# Designing a nanobody against a ThiS family protein

The surface this nanobody covers on its target, a ThiS family protein from Planctomycetia, takes in a short helix near the N-terminus, neighbouring strands, an internal loop and the start of the C-terminal tail. All structures and outcomes here come from computational prediction and have not been tested experimentally.

Target sequence: MPTVFIPAQLRGLTSGQAQVEVAATTVAEAIAQLDEQFPGIRARLCQGENLIPGLQVSVDDRFTRQGLSARLQAASEVHFLPVIGGG

Starting nanobody: QVQLVESGGGLVQAGGSLRLSCVVSGSVSSDYLMGWYRQAPGKQRELVAAILSSGVAFYVDSVKGRFTISKDNAKKTVYLQMNSLKPEDTADYFCNLIDLEHLSDEVWGQGTQVTVSS

Predicted complex (target, then binder):
Amino acid sequence: MPTVFIPAQLRGLTSGQAQVEVAATTVAEAIAQLDEQFPGIRARLCQGENLIPGLQVSVDDRFTRQGLSARLQAASEVHFLPVIGGG
Amino acid sequence: QVQLVESGGGLVQAGGSLRLSCVVSGSVSSDYLMGWYRQAPGKQRELVAAILSSGVAFYVDSVKGRFTISKDNAKKTVYLQMNSLKPEDTADYFCNLIDLEHLSDEVWGQGTQVTVSS
């Protein structure tokens, strides 16, 4: 199962958990699964169909231009990072 | 108060290597993100690579396999090892630090110029 690393600012929503495993094949699915377990977390990560401004997603060791559509594999690690510039 | 000082830039031929250093001074929280950005003339500043305080590193597609970001906690220094340099890597390179507990505490260095000649 992919592992989502929870930003420190959001760990109040995940009961202090820094990592959450989700049954997902895309970043969008991962966020939906997180929001199902921890209501409100999607609103902190997304604005409409995009990540909030100033937030980027990485899958494993790559920043992806596909954003929420990026595909995940079973061992994928997902990070949400406050980086400037976007791709 | 945190300050960042970059060094290691210079002129290099295509295919060459450089190592950039970013020395951190001041108090840094235990949860941070540091990154290298670059800006070519007439272009927007773009992310190159980033590293978490845990040591986990991330890259954009254009540099993956050629560049390596790393850190030395004892020296309070973050490095960017740049191999197989191309003329399109020519830019000012900037180090950045973001306190992940206080997202408004973003800090930038002054930059170091990298020029890759063909």
């Amino acid at each position: 199962m992919p592992t989502v690393f929870i930003p420190a600012q959001l760990r109040g929503l995940t009961s202090g958990q820094a990592q959450v495993e989700v049954a997902a094949t895309t970043v969008a699915e991962a966020i939906a699964q997180l929001d199902e377990q921890f209501p409100g977390i999607r609103a902190r990560l997304c604005q409409g169909e995009n990540l909030i401004p100033g937030l980027q997603v990485s899958v494993d060791d790559r920043f992806t231009r596909q954003g929420l559509s990026a595909r995940l594999q079973a061992a994928s690690e997902v990070h949400f990072l406050p980086v400037i510039g976007g791709g | 108060q945190v300050q960042l000082v970059e060094s290691g830039g210079g002129l290099v031929q295509a295919g060459g290597s450089l190592r950039l250093s970013c020395v951190v001074s001041g108090s840094v929280s235990s949860d941070y993100l540091m990154g290298w950005y670059r800006q070519a003339p007439g272009k927007q500043r773009e992310l190159v690579a980033a590293i978490l305080s845990s040591g986990v590193a991330f890259y954009v597609d254009s540099v993956k396999g050629r560049f390596t970001i790393s850190k030395d906690n004892a020296k309070k220094t973050v490095y960017l090892q740049m191999n197989s340099l191309k003329p399109e890597d020519t830019a000012d390179y900037f180090c950045n630090l973001i306190d992940l507990e206080h997202l408004s505490d973003e800090v930038w260095g002054q930059g170091t110029q990298v020029t890759v000649s063909s």

Residues are numbered sequentially along each chain, not by an antibody scheme. At the start, the binder's CDR2 lies across the target's Ser58, Asp61, Phe63, His79 and Leu81, while CDR3 reaches the target's Gln9, Pro82 and Ile84. Each variant is made from the running best, and its substitutions carry forward only if it scores above that design.

## 1. Phe58→Glu

What happens when Phe58→Glu puts a charge in the binder's CDR2?

Result: The variant scores far below the starting design. Phe58 lies against the target's Ser58, Asp61, Phe63, His79 and Leu81, whereas with glutamate no reliable binding pose emerges. A carboxylate probably suits neither the nonpolar side chains here nor the target's acidic Asp61.

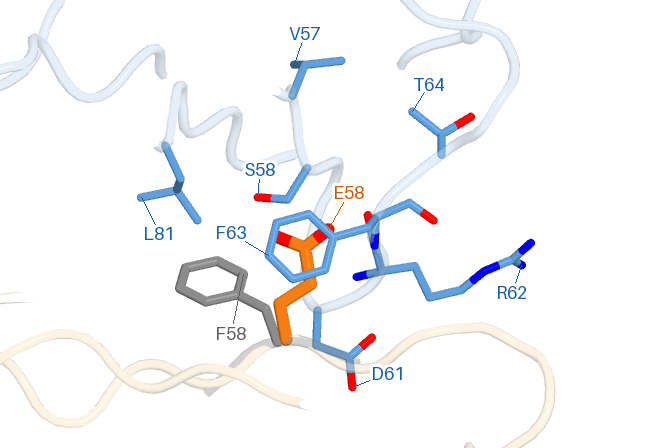
Phe58→Glu, laid onto the earlier pose, with the old side chain gray, the new one orange and target residues, including Asp61, Phe63 and Leu81, blue. The close-ups each come from a single predicted structure, whose polar contacts are dashed; the discussion ignores those that don't recur across predictions.

## 2. Leu100→Ile

How does Leu100→Ile, a swap of isomers in CDR3, compare?

Result: Predicted binding is weaker. Leu100 rests on the target's Pro82 and hydrogen-bonds through its backbone to Gln9, but isoleucine only grazes them. The binder's Glu101 also loses its backbone bond to Gln9. Branching closer to the backbone may keep the loop from settling against the target.

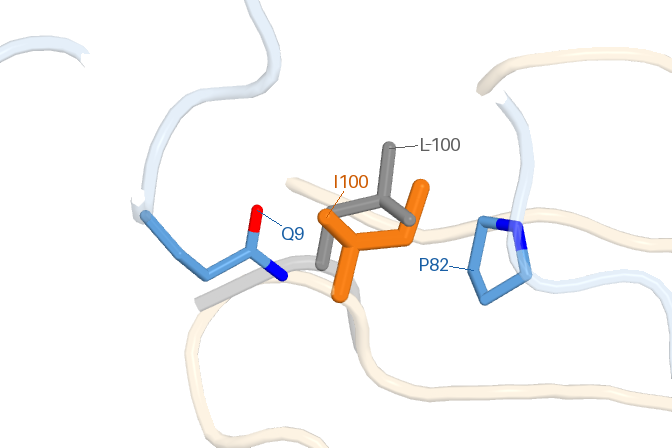
Leu100→Ile beside the target's Gln9 and Pro82.

## 3. Val56→Pro/Leu103→Pro

What does Val56→Pro/Leu103→Pro do, with a proline each in CDR2 and CDR3?

Result: It scores above the starting design and becomes the running best. Val56 only brushes the target's His79, and Pro56 has no consistent contact. Pro103 keeps leucine's contact with the target's Gln9 and adds Pro82, although the binder's Leu100 loses its backbone bond to Gln9. Added packing or stiffer loops could explain the gain, but neither proline can be credited alone.

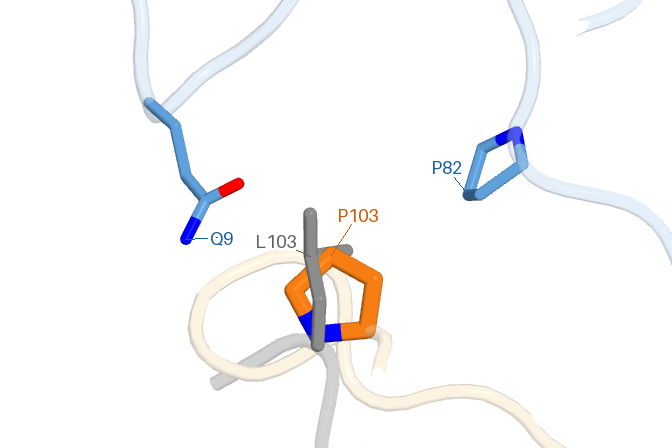
Leu103→Pro beside the target's Gln9 and Pro82.

## 4. Pro103→Trp

How does a much larger CDR3 side chain fare in Pro103→Trp?

Result: The variant scores level with the running best, so proline stays. Tryptophan retains the target's Gln9 and Pro82 and extends to Pro7 and Leu55. The site evidently has room, but touching more of it brings no predicted benefit.

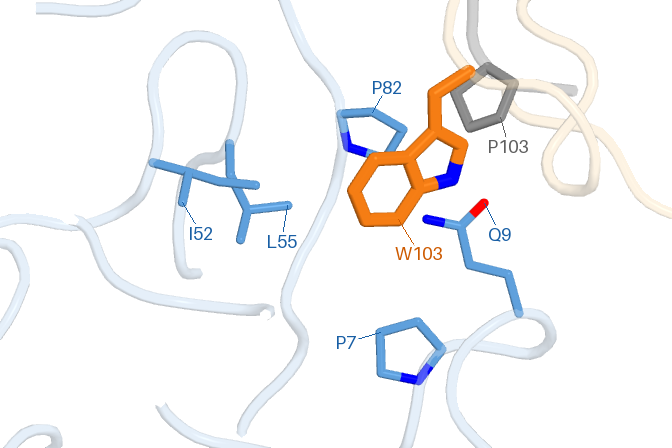
Pro103→Trp with the target's Pro7, Gln9, Leu55 and Pro82.

## 5. Phe58→Met/Leu100→Arg

What follows from Phe58→Met/Leu100→Arg, in CDR2 and CDR3?

Result: Predicted binding is much weaker. Methionine keeps most of phenylalanine's partners but misses the target's His79, which the binder's Pro56 now touches. Arg100 gives up packing on the target's Pro82 and makes a backbone hydrogen bond to Gln9, while the binder's Pro103 loses Gln9. Either substitution, or both, could be responsible.

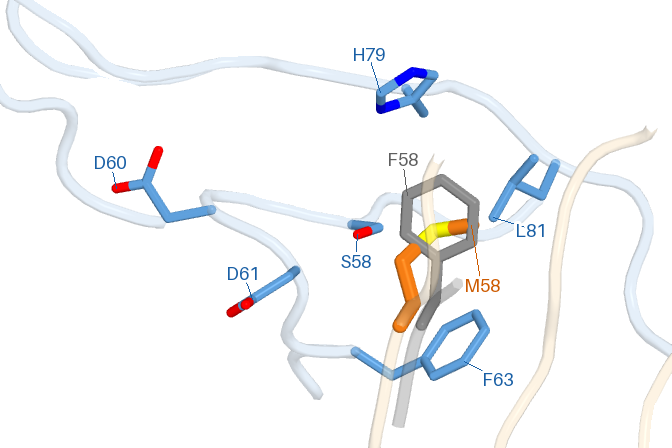
Phe58→Met with the target's Ser58, Asp61, Phe63, His79 and Leu81.

## 6. Phe58→Leu/Glu101→Tyr

Where does Phe58→Leu/Glu101→Tyr, again in CDR2 and CDR3, leave the design?

Result: It scores far below the running best. Leu58 holds the target's Ser58, Asp61 and Phe63 but loses His79 and Leu81. Tyr101 leans on the target's Ala8, replacing glutamate's backbone bond to Gln9. The binder's Asp31 gains a salt bridge to Arg11, but its Leu33, Leu47 and Val60 lose nonpolar contacts. This variant cannot separate the two effects.

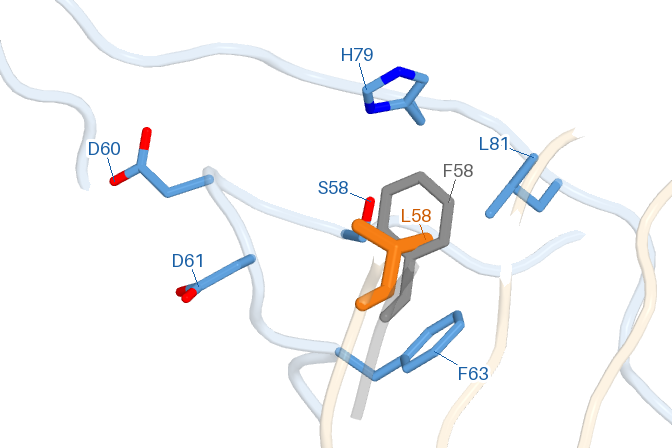
Phe58→Leu, from the double variant, with the target's Ser58, Asp61, Phe63, His79 and Leu81.

## 7. Phe58→Leu

What does Phe58→Leu do by itself?

Result: On its own it makes predicted binding much weaker. Leucine again misses the target's His79 and Leu81. The binder's Leu52 shifts from Leu81 to His79, and its Leu33 and Leu47 lose the target's Pro82 and Val83, respectively. Being hydrophobic seems insufficient: the broad, flat ring of phenylalanine probably helps seat the surrounding interface.

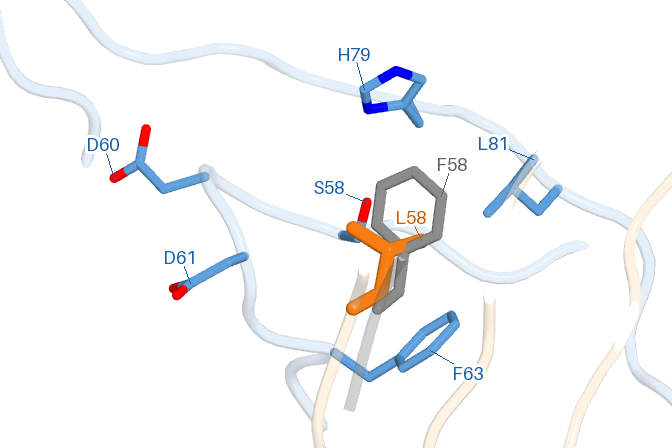
Phe58→Leu alone, with the target's Ser58, Asp61, Phe63, His79 and Leu81.

## 8. Asp31→Glu

What is the effect of Asp31→Glu, which lengthens an acidic side chain in CDR1?

Result: Predicted binding is stronger, and Glu31 joins the running best. Aspartate makes only glancing contact with the target's Ala8, whereas glutamate forms a salt bridge with Arg11 on the helix. The extra methylene probably brings the charge within comfortable reach.

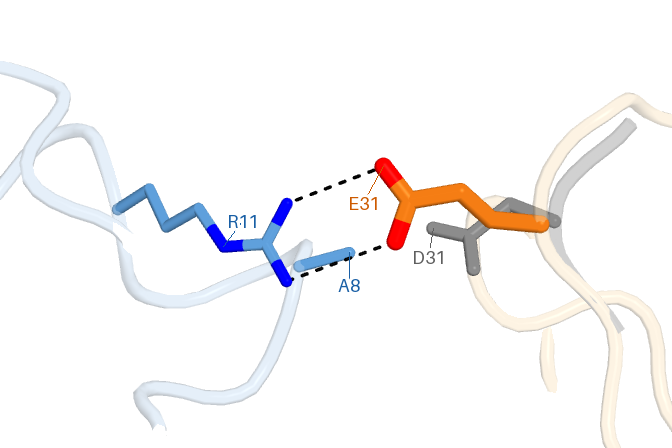
Asp31→Glu near the target's Ala8 and Arg11.

## 9. Ala57→Tyr/Phe58→Tyr

How do adjacent CDR2 tyrosines perform in Ala57→Tyr/Phe58→Tyr?

Result: The pair scores far below the running best. Ala57 sits at the fringe of the target's Asp61, next to the closely packed Phe58, and with both replaced the model finds no dependable pose. Crowding is plausible, but it cannot be assigned to either tyrosine here.

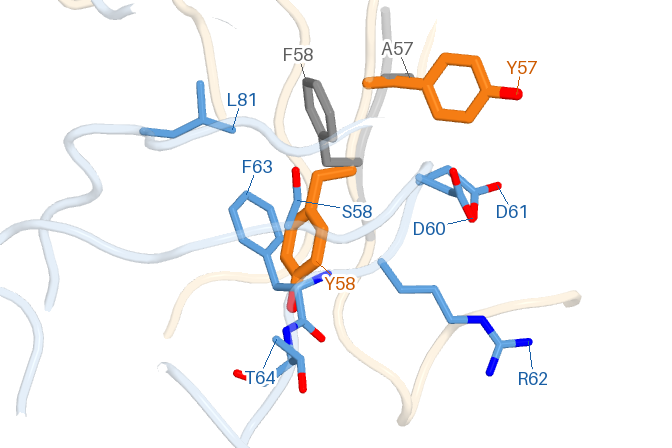
Ala57→Tyr/Phe58→Tyr, laid onto the earlier pose, near the target's Ser58, Asp61, Phe63 and Leu81.

## 10. Glu101→Tyr

What does Glu101→Tyr contribute by itself in CDR3?

Result: Predicted binding is essentially unchanged, and glutamate stays. In the running best, Glu101 hardly meets the target's Ala8 and Gln9. Tyrosine packs against Ala8 and makes a backbone hydrogen bond to Gln9, to no clear advantage. This supports Leu58 as the main cause of the drop in variant 6.

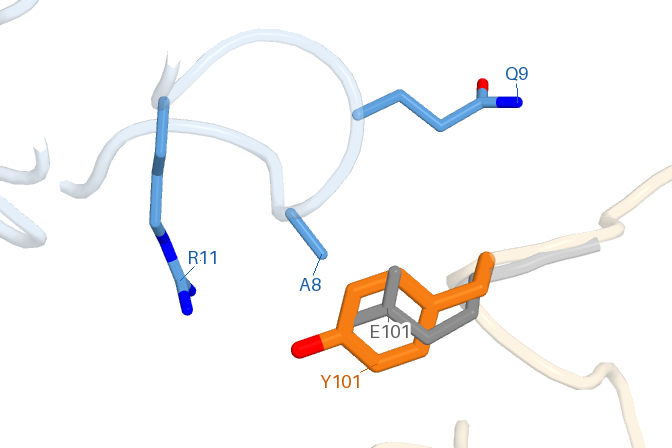
Glu101→Tyr with the target's Ala8, Gln9 and Arg11.

## 11. Leu100→Gln/Pro103→Tyr

How does CDR3 respond to Leu100→Gln/Pro103→Tyr?

Result: This variant falls far below the running best in score. Polar Gln100 only skims the target's Ala8, Gln9 and Pro82, losing leucine's packing on Pro82. Tyr103 keeps proline's contact with Gln9 and also reaches Pro82. Since position 103 tolerates tryptophan, glutamine is the likelier cause, though it is not tested alone.

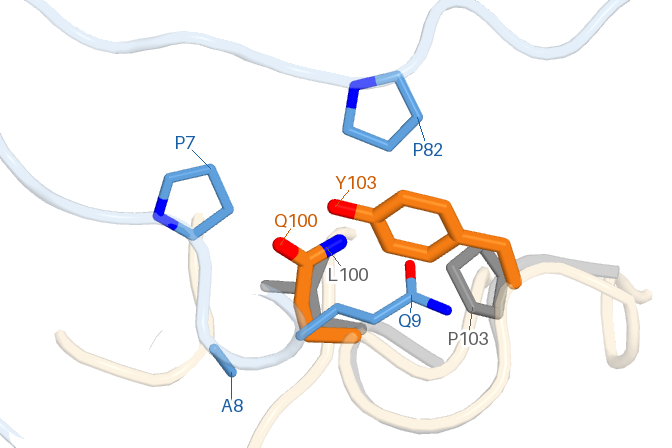
Leu100→Gln/Pro103→Tyr with the target's Pro7, Ala8, Gln9 and Pro82.

## 12. Ala57→Met/Phe58→Leu

What comes of Ala57→Met/Phe58→Leu in CDR2?

Result: Predicted binding is far weaker. No trustworthy pose remains to replace Ala57's light touch on the target's Asp61 and Phe58's broad packing. Leu58 alone already causes a large drop, so methionine offers no rescue, and its own effect is unknown.

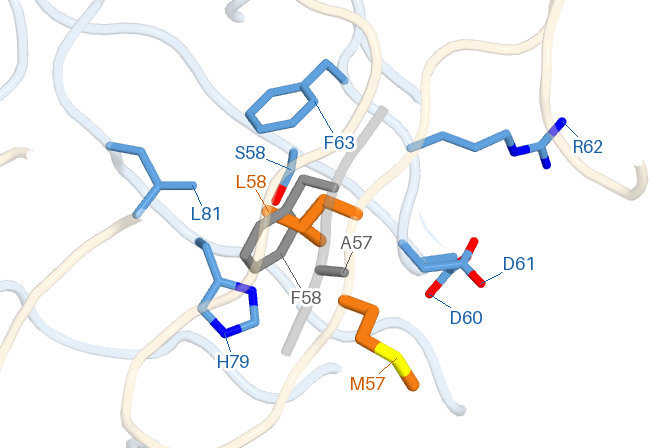
Ala57→Met/Phe58→Leu near the target's Ser58, Asp61, Phe63, His79 and Leu81.

## 13. Glu31→Asn

What happens when Glu31→Asn puts a neutral amide in CDR1?

Result: The variant scores below the running best. The salt bridge to the target's Arg11 disappears, and asparagine just brushes Ala8, as aspartate does. Together, the residues tried here suggest that both length and negative charge matter.

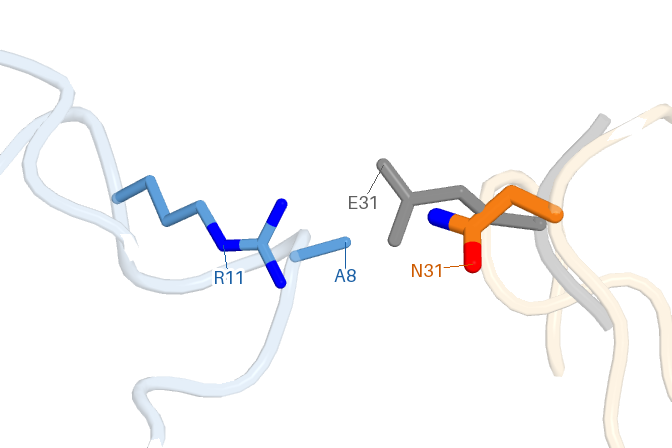
Glu31→Asn near the target's Ala8 and Arg11.

## 14. Tyr59→Lys/Leu100→Gly

How does Tyr59→Lys/Leu100→Gly, in CDR2 and CDR3, compare?

Result: Much weaker binding is predicted. Tyr59 forms backbone-to-backbone hydrogen bonds with the target's Asp61 and Phe63, and lysine keeps only the one to Asp61. Glycine has no side chain to rest on Pro82 and scarcely touches Gln9. The binder's Leu47, Val60 and Lys64 also lose packing. Both sites appear to loosen, and their shares are unresolved.

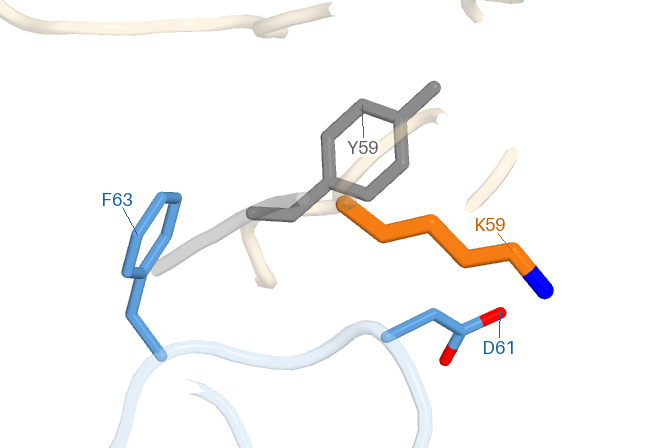
Tyr59→Lys beside the target's Asp61 and Phe63.

## 15. Glu106→Tyr

What does Glu106→Tyr do at the end of CDR3?

Result: It scores above the running best and takes its place. Both side chains lie against the target's Ile84, and the binder's framework Tyr37 now also contacts Val83. An aromatic ring is probably a better neighbour for isoleucine than a charged group that prefers water.

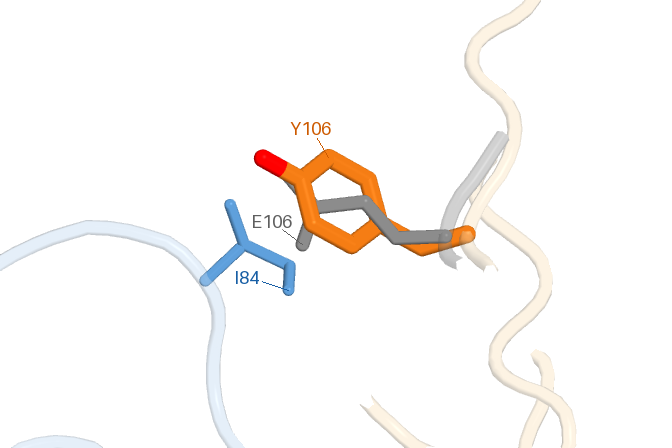
Glu106→Tyr beside the target's Ile84.

## 16. Ile98→Thr

How does a smaller, more polar CDR3 residue fare in Ile98→Thr?

Result: The score is about the same, so isoleucine is retained. Ile98 touches the target's Pro82 and Ile84, and threonine keeps only Pro82. The binder's Tyr37, Tyr106 and Trp108 may already cover Ile84 well enough.

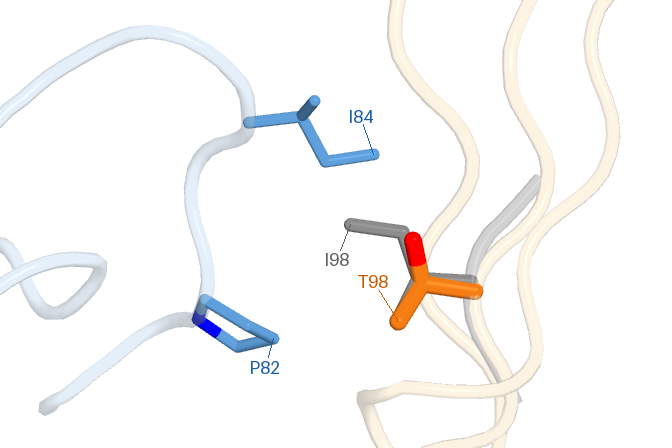
Ile98→Thr with the target's Pro82 and Ile84.

## 17. Phe58→Tyr

What difference does a single hydroxyl make in Phe58→Tyr?

Result: Predicted binding is much weaker. Phenylalanine's packing across the target's Ser58, Asp61, Phe63, His79 and Leu81 gives way to an uncertain pose. The site may lack room or a hydrogen-bond partner for the hydroxyl, although the contacts cannot show this. Tyr58 alone could account for the drop in variant 9.

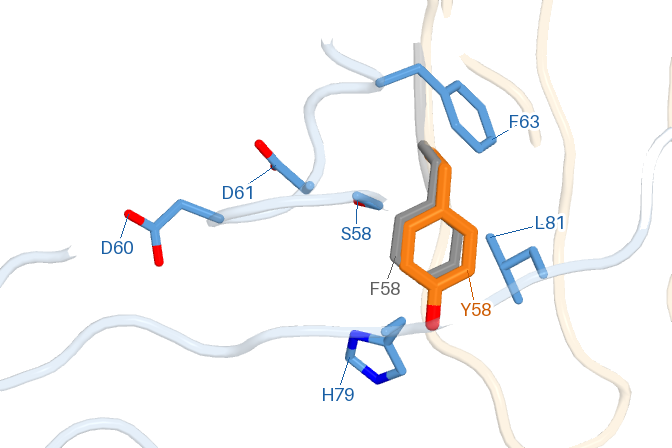
Phe58→Tyr with the target's Ser58, Asp61, Phe63, His79 and Leu81.

## What this target wants from a binder

The overall best is variant 15, carrying Asp31→Glu/Val56→Pro/Leu103→Pro/Glu106→Tyr. It scores far above the starting design, and its interface is predicted with confidence.

Final nanobody: QVQLVESGGGLVQAGGSLRLSCVVSGSVSSEYLMGWYRQAPGKQRELVAAILSSGPAFYVDSVKGRFTISKDNAKKTVYLQMNSLKPEDTADYFCNLIDLEHPSDYVWGQGTQVTVSS

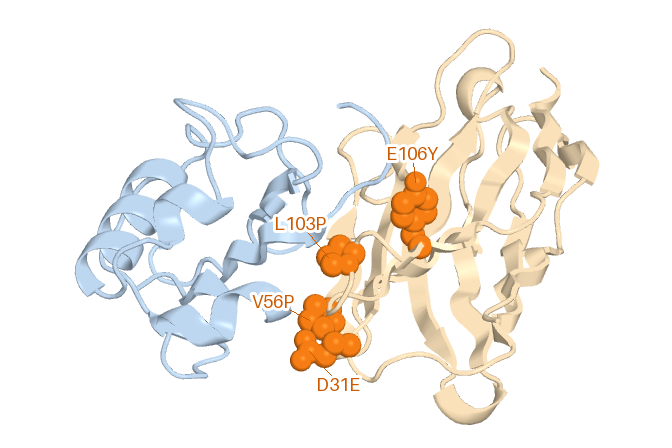
The final complex, with the target pale blue, the binder pale orange and the side chains that differ from the start as orange spheres.

Above all, the predictions favor phenylalanine at binder position 58, spanning the target's Phe63, His79 and Leu81. Beside it, the binder's Tyr59 pairs with the backbone of the target's loop, and its framework Asp61 and Lys64 form salt bridges with the target's Arg62 and Asp61, respectively.

They also favor nonpolar cover for the target's Leu81 to Ile84, supplied by the binder's Leu33, Tyr37, Leu47, Leu100, Tyr106 and Trp108, among others. Leucine is preferred at binder position 100, an aromatic ring at 106, and glutamate at 31 to reach the target's Arg11. The prolines at 56 and 103 are supported as a pair.

Binder positions 98, 101 and 103 tolerate some change, though extra contacts there do not by themselves strengthen predicted binding. The predictions argue against shortening or neutralizing Glu31, giving up Leu100's packing on the target's Pro82, or replacing Phe58, even with residues as similar as leucine or tyrosine.